Nanobody design against the PWWP domain of PWWP domain-containing protein 3

The target is the PWWP domain of PWWP domain-containing protein 3 from Schizosaccharomyces pombe.

Target sequence: NGEYVLAKMSSFPWWPARVASQKSIPTEVRERLKRNFRMDNGIFVQFLPSRDYAIISSSNVLPLTVD

Starting nanobody (VHH), numbered sequentially along the chain: QLQLQESGPGLVKPSETLSLTCTVSGGPVITEYVLLSWIRQPPGKGLEWIGHIVDGELTLYNPSLENRVTISVDTSKNQFSLKLSSVTAADTAVYYCARLRGRPTKGSYTEYRGQGTLVTVSS

All structures and outcomes here are computed predictions, not measurements, and real binding may differ.

Round 1 makes the change V54->I in the binder's CDR2, where valine rests against target L48 and P49. The modelled interaction gets stronger, and this design becomes the parent, the one on which further changes are made. Isoleucine keeps those contacts and also reaches target P16. Its extra carbon may fill this nonpolar patch better, though the link is uncertain, and a backbone hydrogen bond from binder T59 to target D67 is lost.

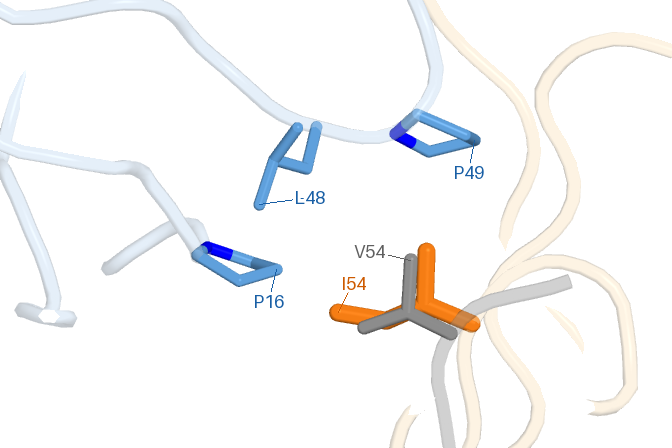
V54->I beside target P16, L48 and P49, with the old side chain in gray, the new one in orange and target residues in blue. These views use one predicted model apiece and draw its polar contacts as dashes; the discussion ignores those that don't recur across predictions.

Round 2 tries L35->Y/K106->L. In CDR1, L35 lies against target W15, P16 and P49, while K106 in CDR3 has no lasting contact. Predicted binding stays about level, so the parent is kept. Tyrosine meets the same residues as leucine did, and L106 only grazes target D52. Binder H52 shifts from target P16 to L6 and L64, which suggests that contacts are traded with no net gain.

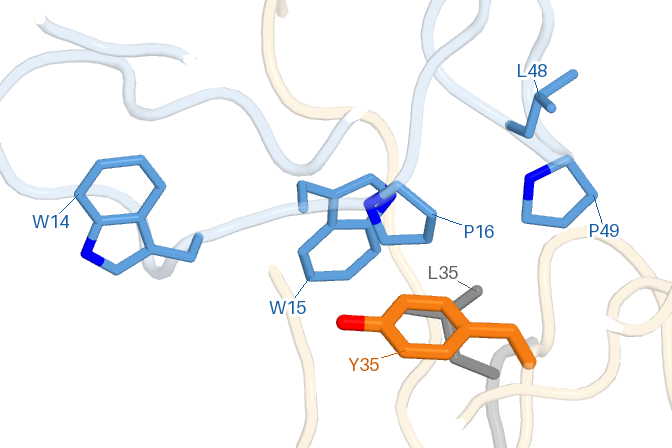
L35->Y with target W14, W15, P16, L48 and P49.

In round 3 the changes are I54->R/S108->Q. I54 covers target P16, L48 and P49, and S108 in CDR3 brushes target F12. The predicted effect is neutral, and neither change is kept. Arginine retains only P49, while Q108 stays marginal. A new salt bridge between binder E57 and target R51 may offset the lost nonpolar contact, or position 54 may simply be tolerant.

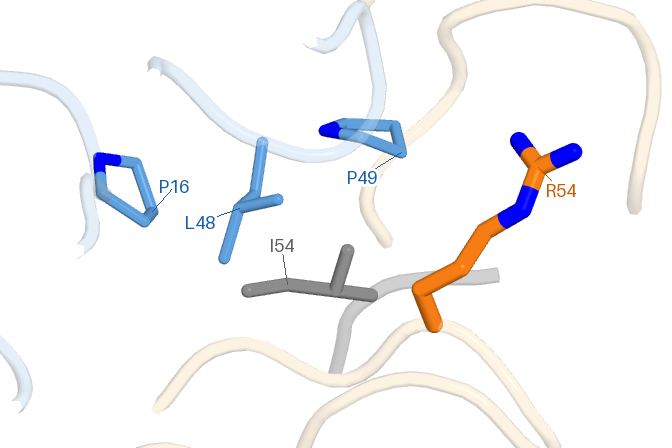
I54->R with target P16, L48 and P49.

Round 4 tests T105->A in CDR3. The threonine touches target F47 and D52, hydrogen bonding to D52 through both backbone and side chain. The modelled interface is about as good as before, and the parent stands. Alanine keeps the backbone bond but gives up the hydroxyl bond and F47, while binder Y61 gains a backbone bond to target T65. The hydroxyl therefore seems dispensable.

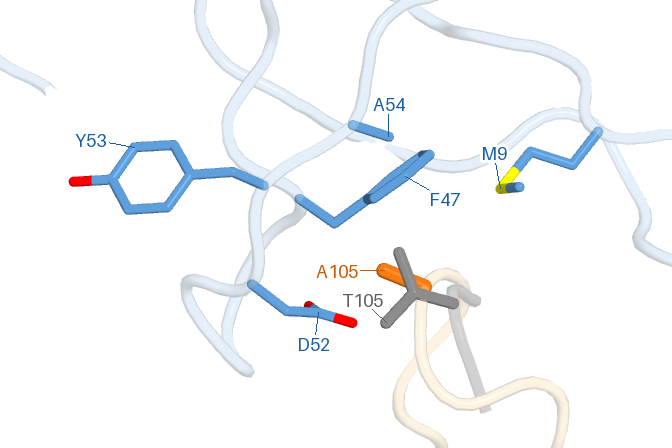
T105->A with target M9, F47, D52, Y53 and A54.

Round 5 pairs T31->S/I54->V. T31 in CDR1 makes no consistent contact, and I54 sits on target P16, L48 and P49. Predicted binding hardly moves, so the parent remains. S31 is also free of the target, and valine this time reaches P16 as well. Binder E66 gains a hydrogen bond to target T65. Any advantage of isoleucine over valine appears to depend on context.

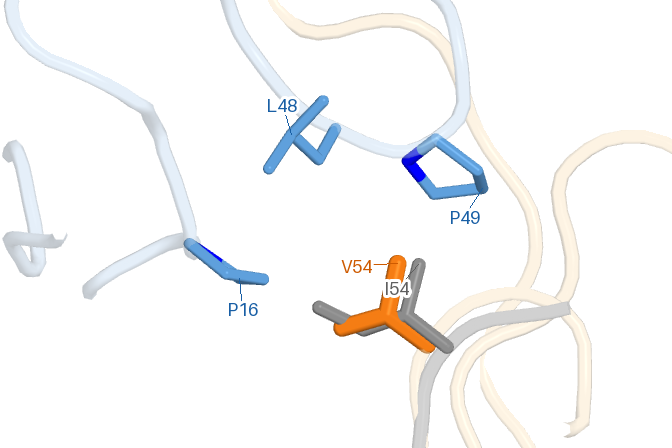
I54->V with target P16, L48 and P49.

Round 6 introduces L58->I/R103->S. L58 in CDR2 leans on target Y4, and R103 in CDR3 on target S50. The pair is predicted to impair binding and is dropped. I58 still meets Y4, and S103 hydrogen bonds to target D52, but S50 loses contact with both position 103 and binder Y33. Thinner coverage of that loop or the different branching of isoleucine could be responsible, and this round cannot separate them.

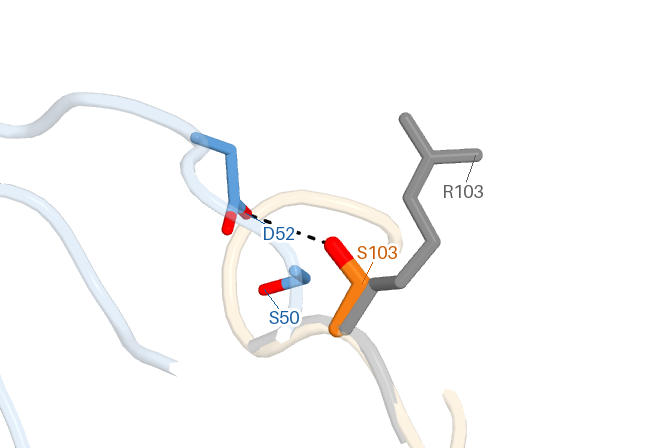
R103->S with target S50 and D52.

Round 7 alters CDR3 with P104->V/T105->I/Y109->L. P104 nestles among target F12, W15 and F47, T105 touches F47 and bonds to D52, and Y109 lies over F12, P13 and W15. The modelled interface deteriorates, leaving the parent in place. V104 and I105 both reach target M9, but the hydrogen bonds to D52 vanish and L109 misses P13. The rings at 104 and 109 may suit this aromatic surface better than branched chains do, although no change is isolated.

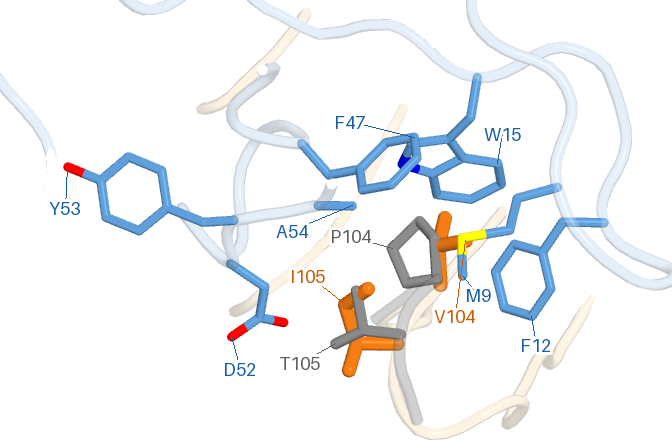
P104->V/T105->I with target M9, F12, W15, F47 and D52.

Round 8 combines P28->S/L100->Y/T105->P. P28 in CDR1 has no regular target partner. In CDR3, L100 touches target W15, and T105 engages F47 and D52. Together they are predicted to boost binding, and all three enter the parent. S28 stays out of contact, Y100 spans target P13 and W15, and P105 settles against M9, F47 and A54. Proline cannot donate hydrogen bonds to D52, but that aspartate now forms a salt bridge with binder R103. Broader nonpolar contact and a new partner for the charge plausibly explain the gain.

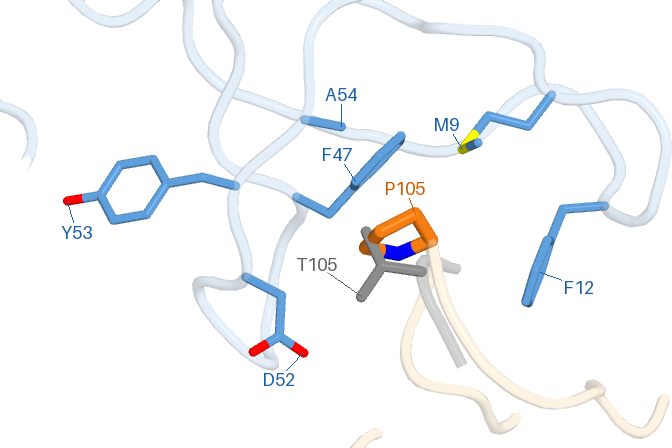
T105->P with target M9, F12, F47, D52 and A54.

Round 9 makes Y109->L alone, replacing the ring that covers target F12, P13 and W15. The modelled interaction gets weaker, so tyrosine stays. Leucine touches the same residues, though binder P105 loses target M9. A broad, flat ring probably fits against these aromatic and proline rings more closely than leucine can.

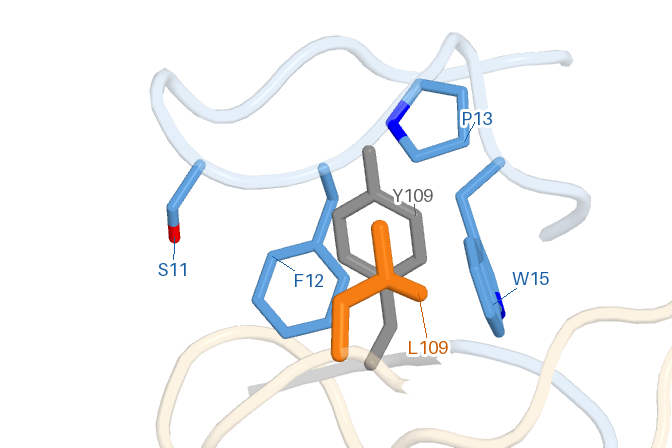
Y109->L with target S11, F12, P13 and W15.

Round 10 applies L35->Y/K106->L to the current parent, in which L35 touches target W15 and P16, and K106 sits near the like charge of target R32. There is no clear predicted effect, and the pair is set aside. Y35 adds target P49, and L106 removes the charge pairing while skimming F12. Binder W49 and H52 lose target L64 and P16 respectively, which may cancel those gains.

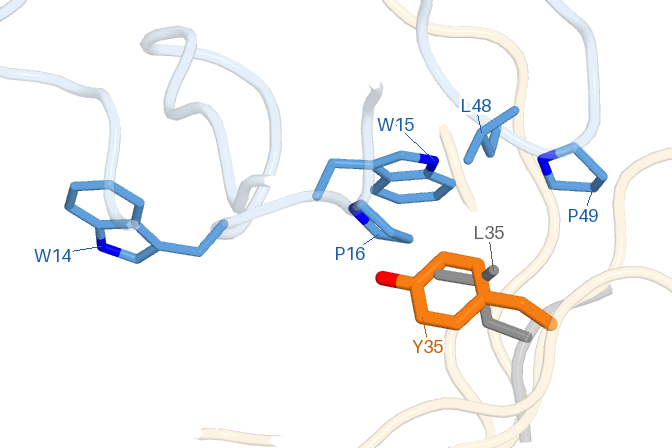
L35->Y with target W14, W15, P16, L48 and P49.

Round 11 brings in L60->F/P104->I. L60 in CDR2 contacts target Y4 and L64, and P104 contacts F12, W15 and F47. The predicted effect is strongly negative, and both changes are discarded. The binder can no longer be placed reliably on the target, so there are no new contacts to interpret. Phenylalanine may crowd its site, or CDR3 may lose a shape that proline holds.

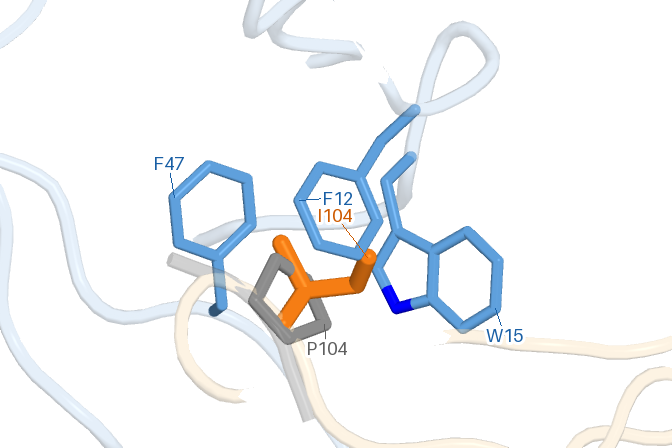
P104->I with target F12, W15 and F47.

Round 12 tries P104->Y/Y109->V. The old residues share target F12 and W15, with P104 also on F47 and Y109 on P13. The modelled interface deteriorates sharply, and the parent is retained. Y104 keeps proline's partners and adds hydrogen bonds to target P13 and S50, yet V109 holds only W15, and binder W49 loses target L6 and L64. Moving the bulk from 109 to 104 may unseat the binder, outweighing the new bonds.

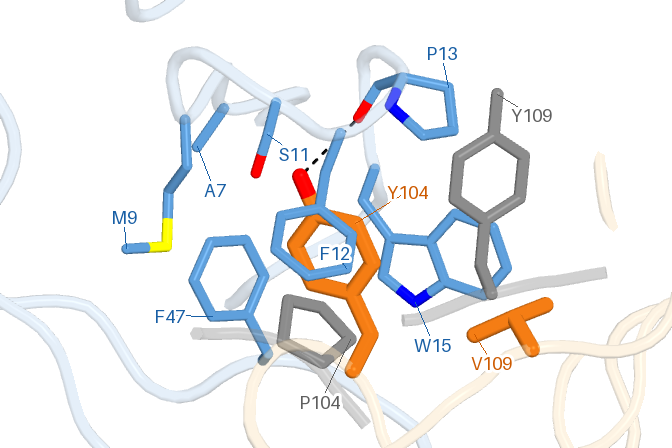
P104->Y/Y109->V with target M9, F12, P13, W15 and F47.

In round 13, Y100->L/P105->T restores two starting residues. Y100 touches target P13 and W15, and P105 touches M9, F47 and A54. This is predicted to diminish binding and is not adopted. L100 reaches only W15, and T105 regains its hydrogen bonds to target D52 while the salt bridge from binder R103 disappears. Since S28 is still present, the gain in round 8 likely comes from Y100, P105 or both.

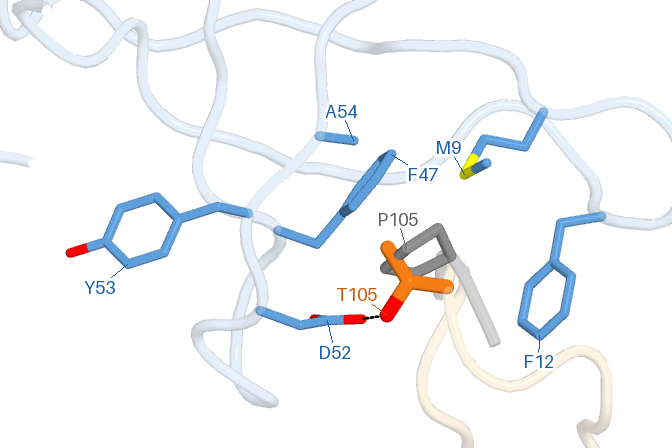
P105->T with target M9, F12, F47, D52 and A54.

Round 14 tests H52->L in CDR2, where histidine rests on target P16. The predicted effect is negative, so H52 remains. Leucine also meets P16, while the binder's framework residue W49 loses target L64 and other CDR2 contacts are gained. The contacts give no clear explanation, though a polar side chain may fit this position better.

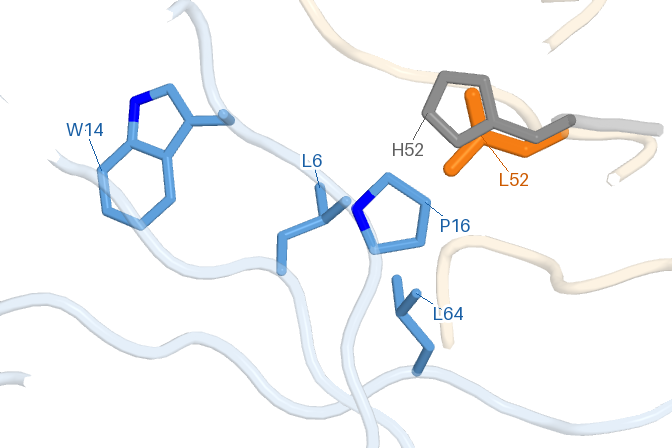
H52->L with target L6, W14, P16 and L64.

Round 15 makes L60->M/S108->A. L60 lies against target Y4 and L64, and S108 is at the fringe of target F12. The modelled interaction is essentially unchanged, as is the parent. Methionine keeps leucine's contacts and extends to target P16, while A108 remains peripheral. A flexible nonpolar chain seems an adequate substitute at 60.

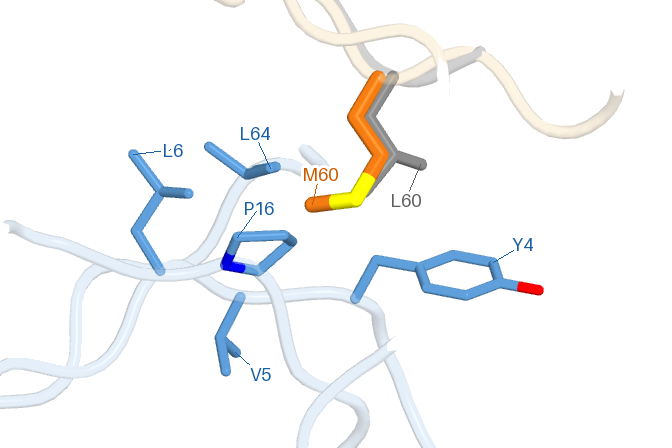
L60->M with target Y4, V5, L6, P16 and L64.

Round 16 pairs H52->Q/Y109->F. H52 contacts target P16, and Y109 covers F12, P13 and W15. Predicted binding holds steady, and the parent carries on. Both new residues preserve these contacts. Set beside the leucine variants at each position, this suggests that 109 needs its ring more than its hydroxyl, and that glutamine can supply the polar character of histidine at 52.

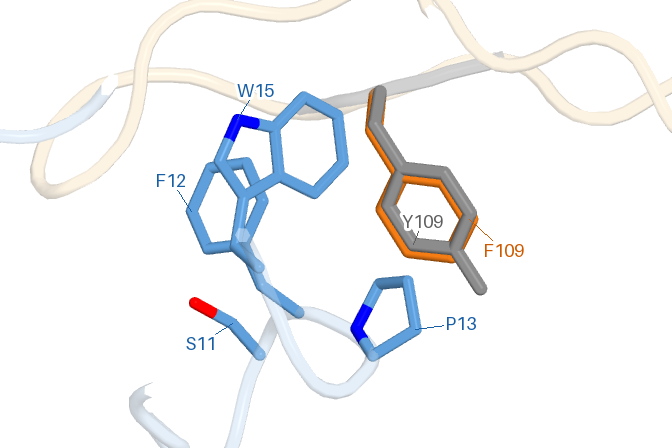
Y109->F with target S11, F12, P13 and W15.

Round 17 tests R103->S on its own. The arginine touches target S50 and forms the salt bridge with D52. The predicted effect is negligible, and R103 stays. Serine makes only faint contact with either residue, but binder K106 takes over the salt bridge, which probably compensates. This hints that L58->I contributed to the loss in round 6, although the parent was different then.

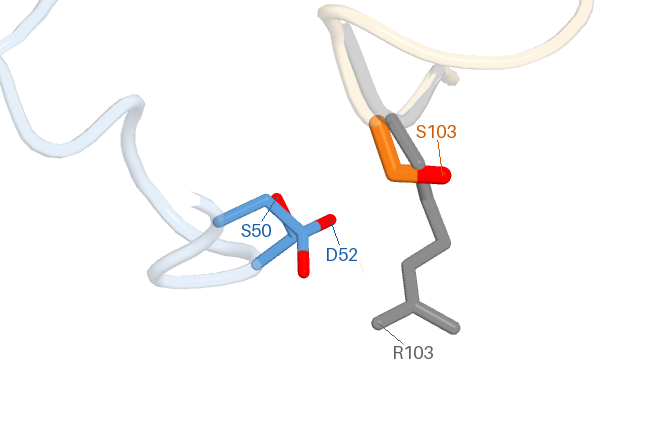
R103->S with target S50 and D52.

Round 18 introduces G102->I/R103->F in CDR3. G102 lightly brushes target W15, and R103 engages S50 and D52. The modelled interaction gets much weaker, and the pair is rejected. No dependable arrangement of the complex emerges. Glycine may allow a loop conformation that isoleucine cannot adopt, or two bulky neighbours may not fit, but neither change can be singled out.

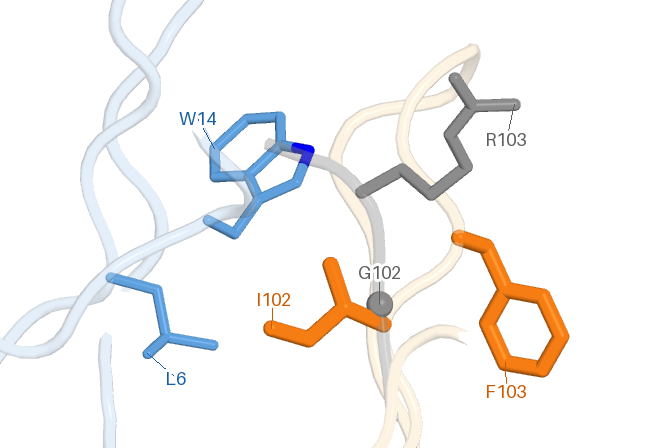
G102->I/R103->F with target L6 and W14, the old binder overlaid on the new pose.

Round 19 combines T31->S/L35->Y in CDR1. T31 has no stable contact, and L35 touches target W15 and P16. The modelled interface improves, and both changes are carried forward. S31 remains out of contact, while Y35 extends to target P49. Binder H52 and L60 gain target L6 and V66 respectively, and binder T59 forms a backbone bond with target D67. The larger ring is a plausible contributor, but it brought no gain in either pairing with K106->L, so any benefit appears to depend on the accompanying residues.

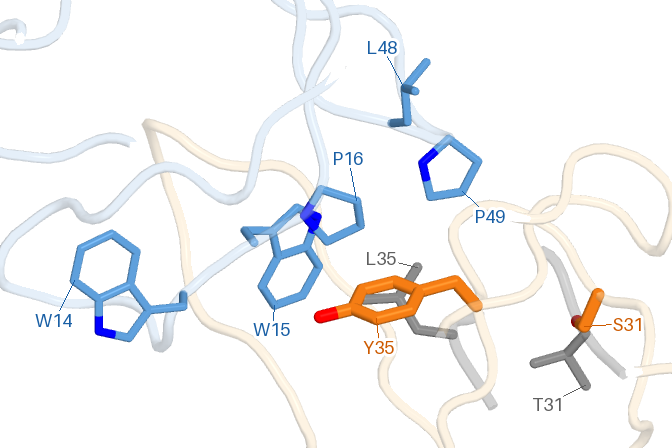
T31->S/L35->Y with target W14, W15, P16, L48 and P49.

The best design overall is that of round 19. It carries P28->S/T31->S/L35->Y/V54->I/L100->Y/T105->P and is predicted to bind far better than the starting nanobody, with a confidently modelled interface.

Final sequence: QLQLQESGPGLVKPSETLSLTCTVSGGSVISEYVYLSWIRQPPGKGLEWIGHIIDGELTLYNPSLENRVTISVDTSKNQFSLKLSSVTAADTAVYYCARYRGRPPKGSYTEYRGQGTLVTVSS

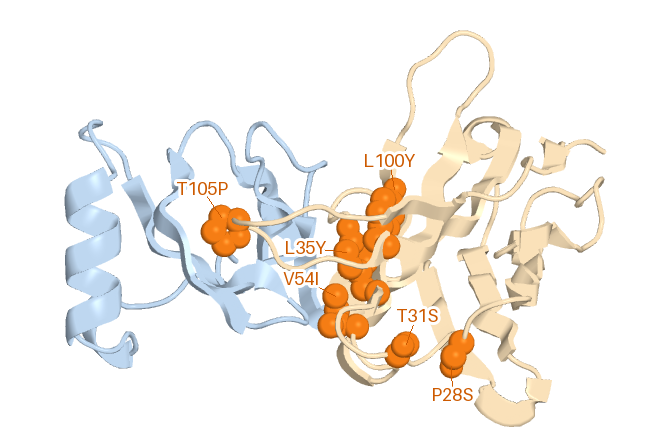
The whole final complex, with the target in pale blue, the binder in pale orange and side chains that differ from the start as orange spheres.

The predictions favor a binder that lays rings against the target's F12, P13, W15 and F47. In CDR3 this means proline at 104, an aromatic residue at 109, and Y100 together with P105. Target D52 can take a salt bridge from either binder R103 or K106. Over target W15, P16 and P49, tyrosine at 35 is favored when accompanied by S31 and K106. Isoleucine suits the nearby position 54, though that site is fairly tolerant.

Along the target's strands, the predictions favor histidine or glutamine at binder position 52, leucine at 58, and leucine or methionine at 60. Binder W49 covers target L6 and L64, and the backbones of binder T59 and Y61 pair with target D67 and T65. Binder position 108 appears permissive. The changes to avoid are leucine at 52, an aliphatic residue at 109 and, on the evidence of combined changes only, replacement of P104, isoleucine at 58, phenylalanine at 60, and bulky nonpolar residues at 102 and 103.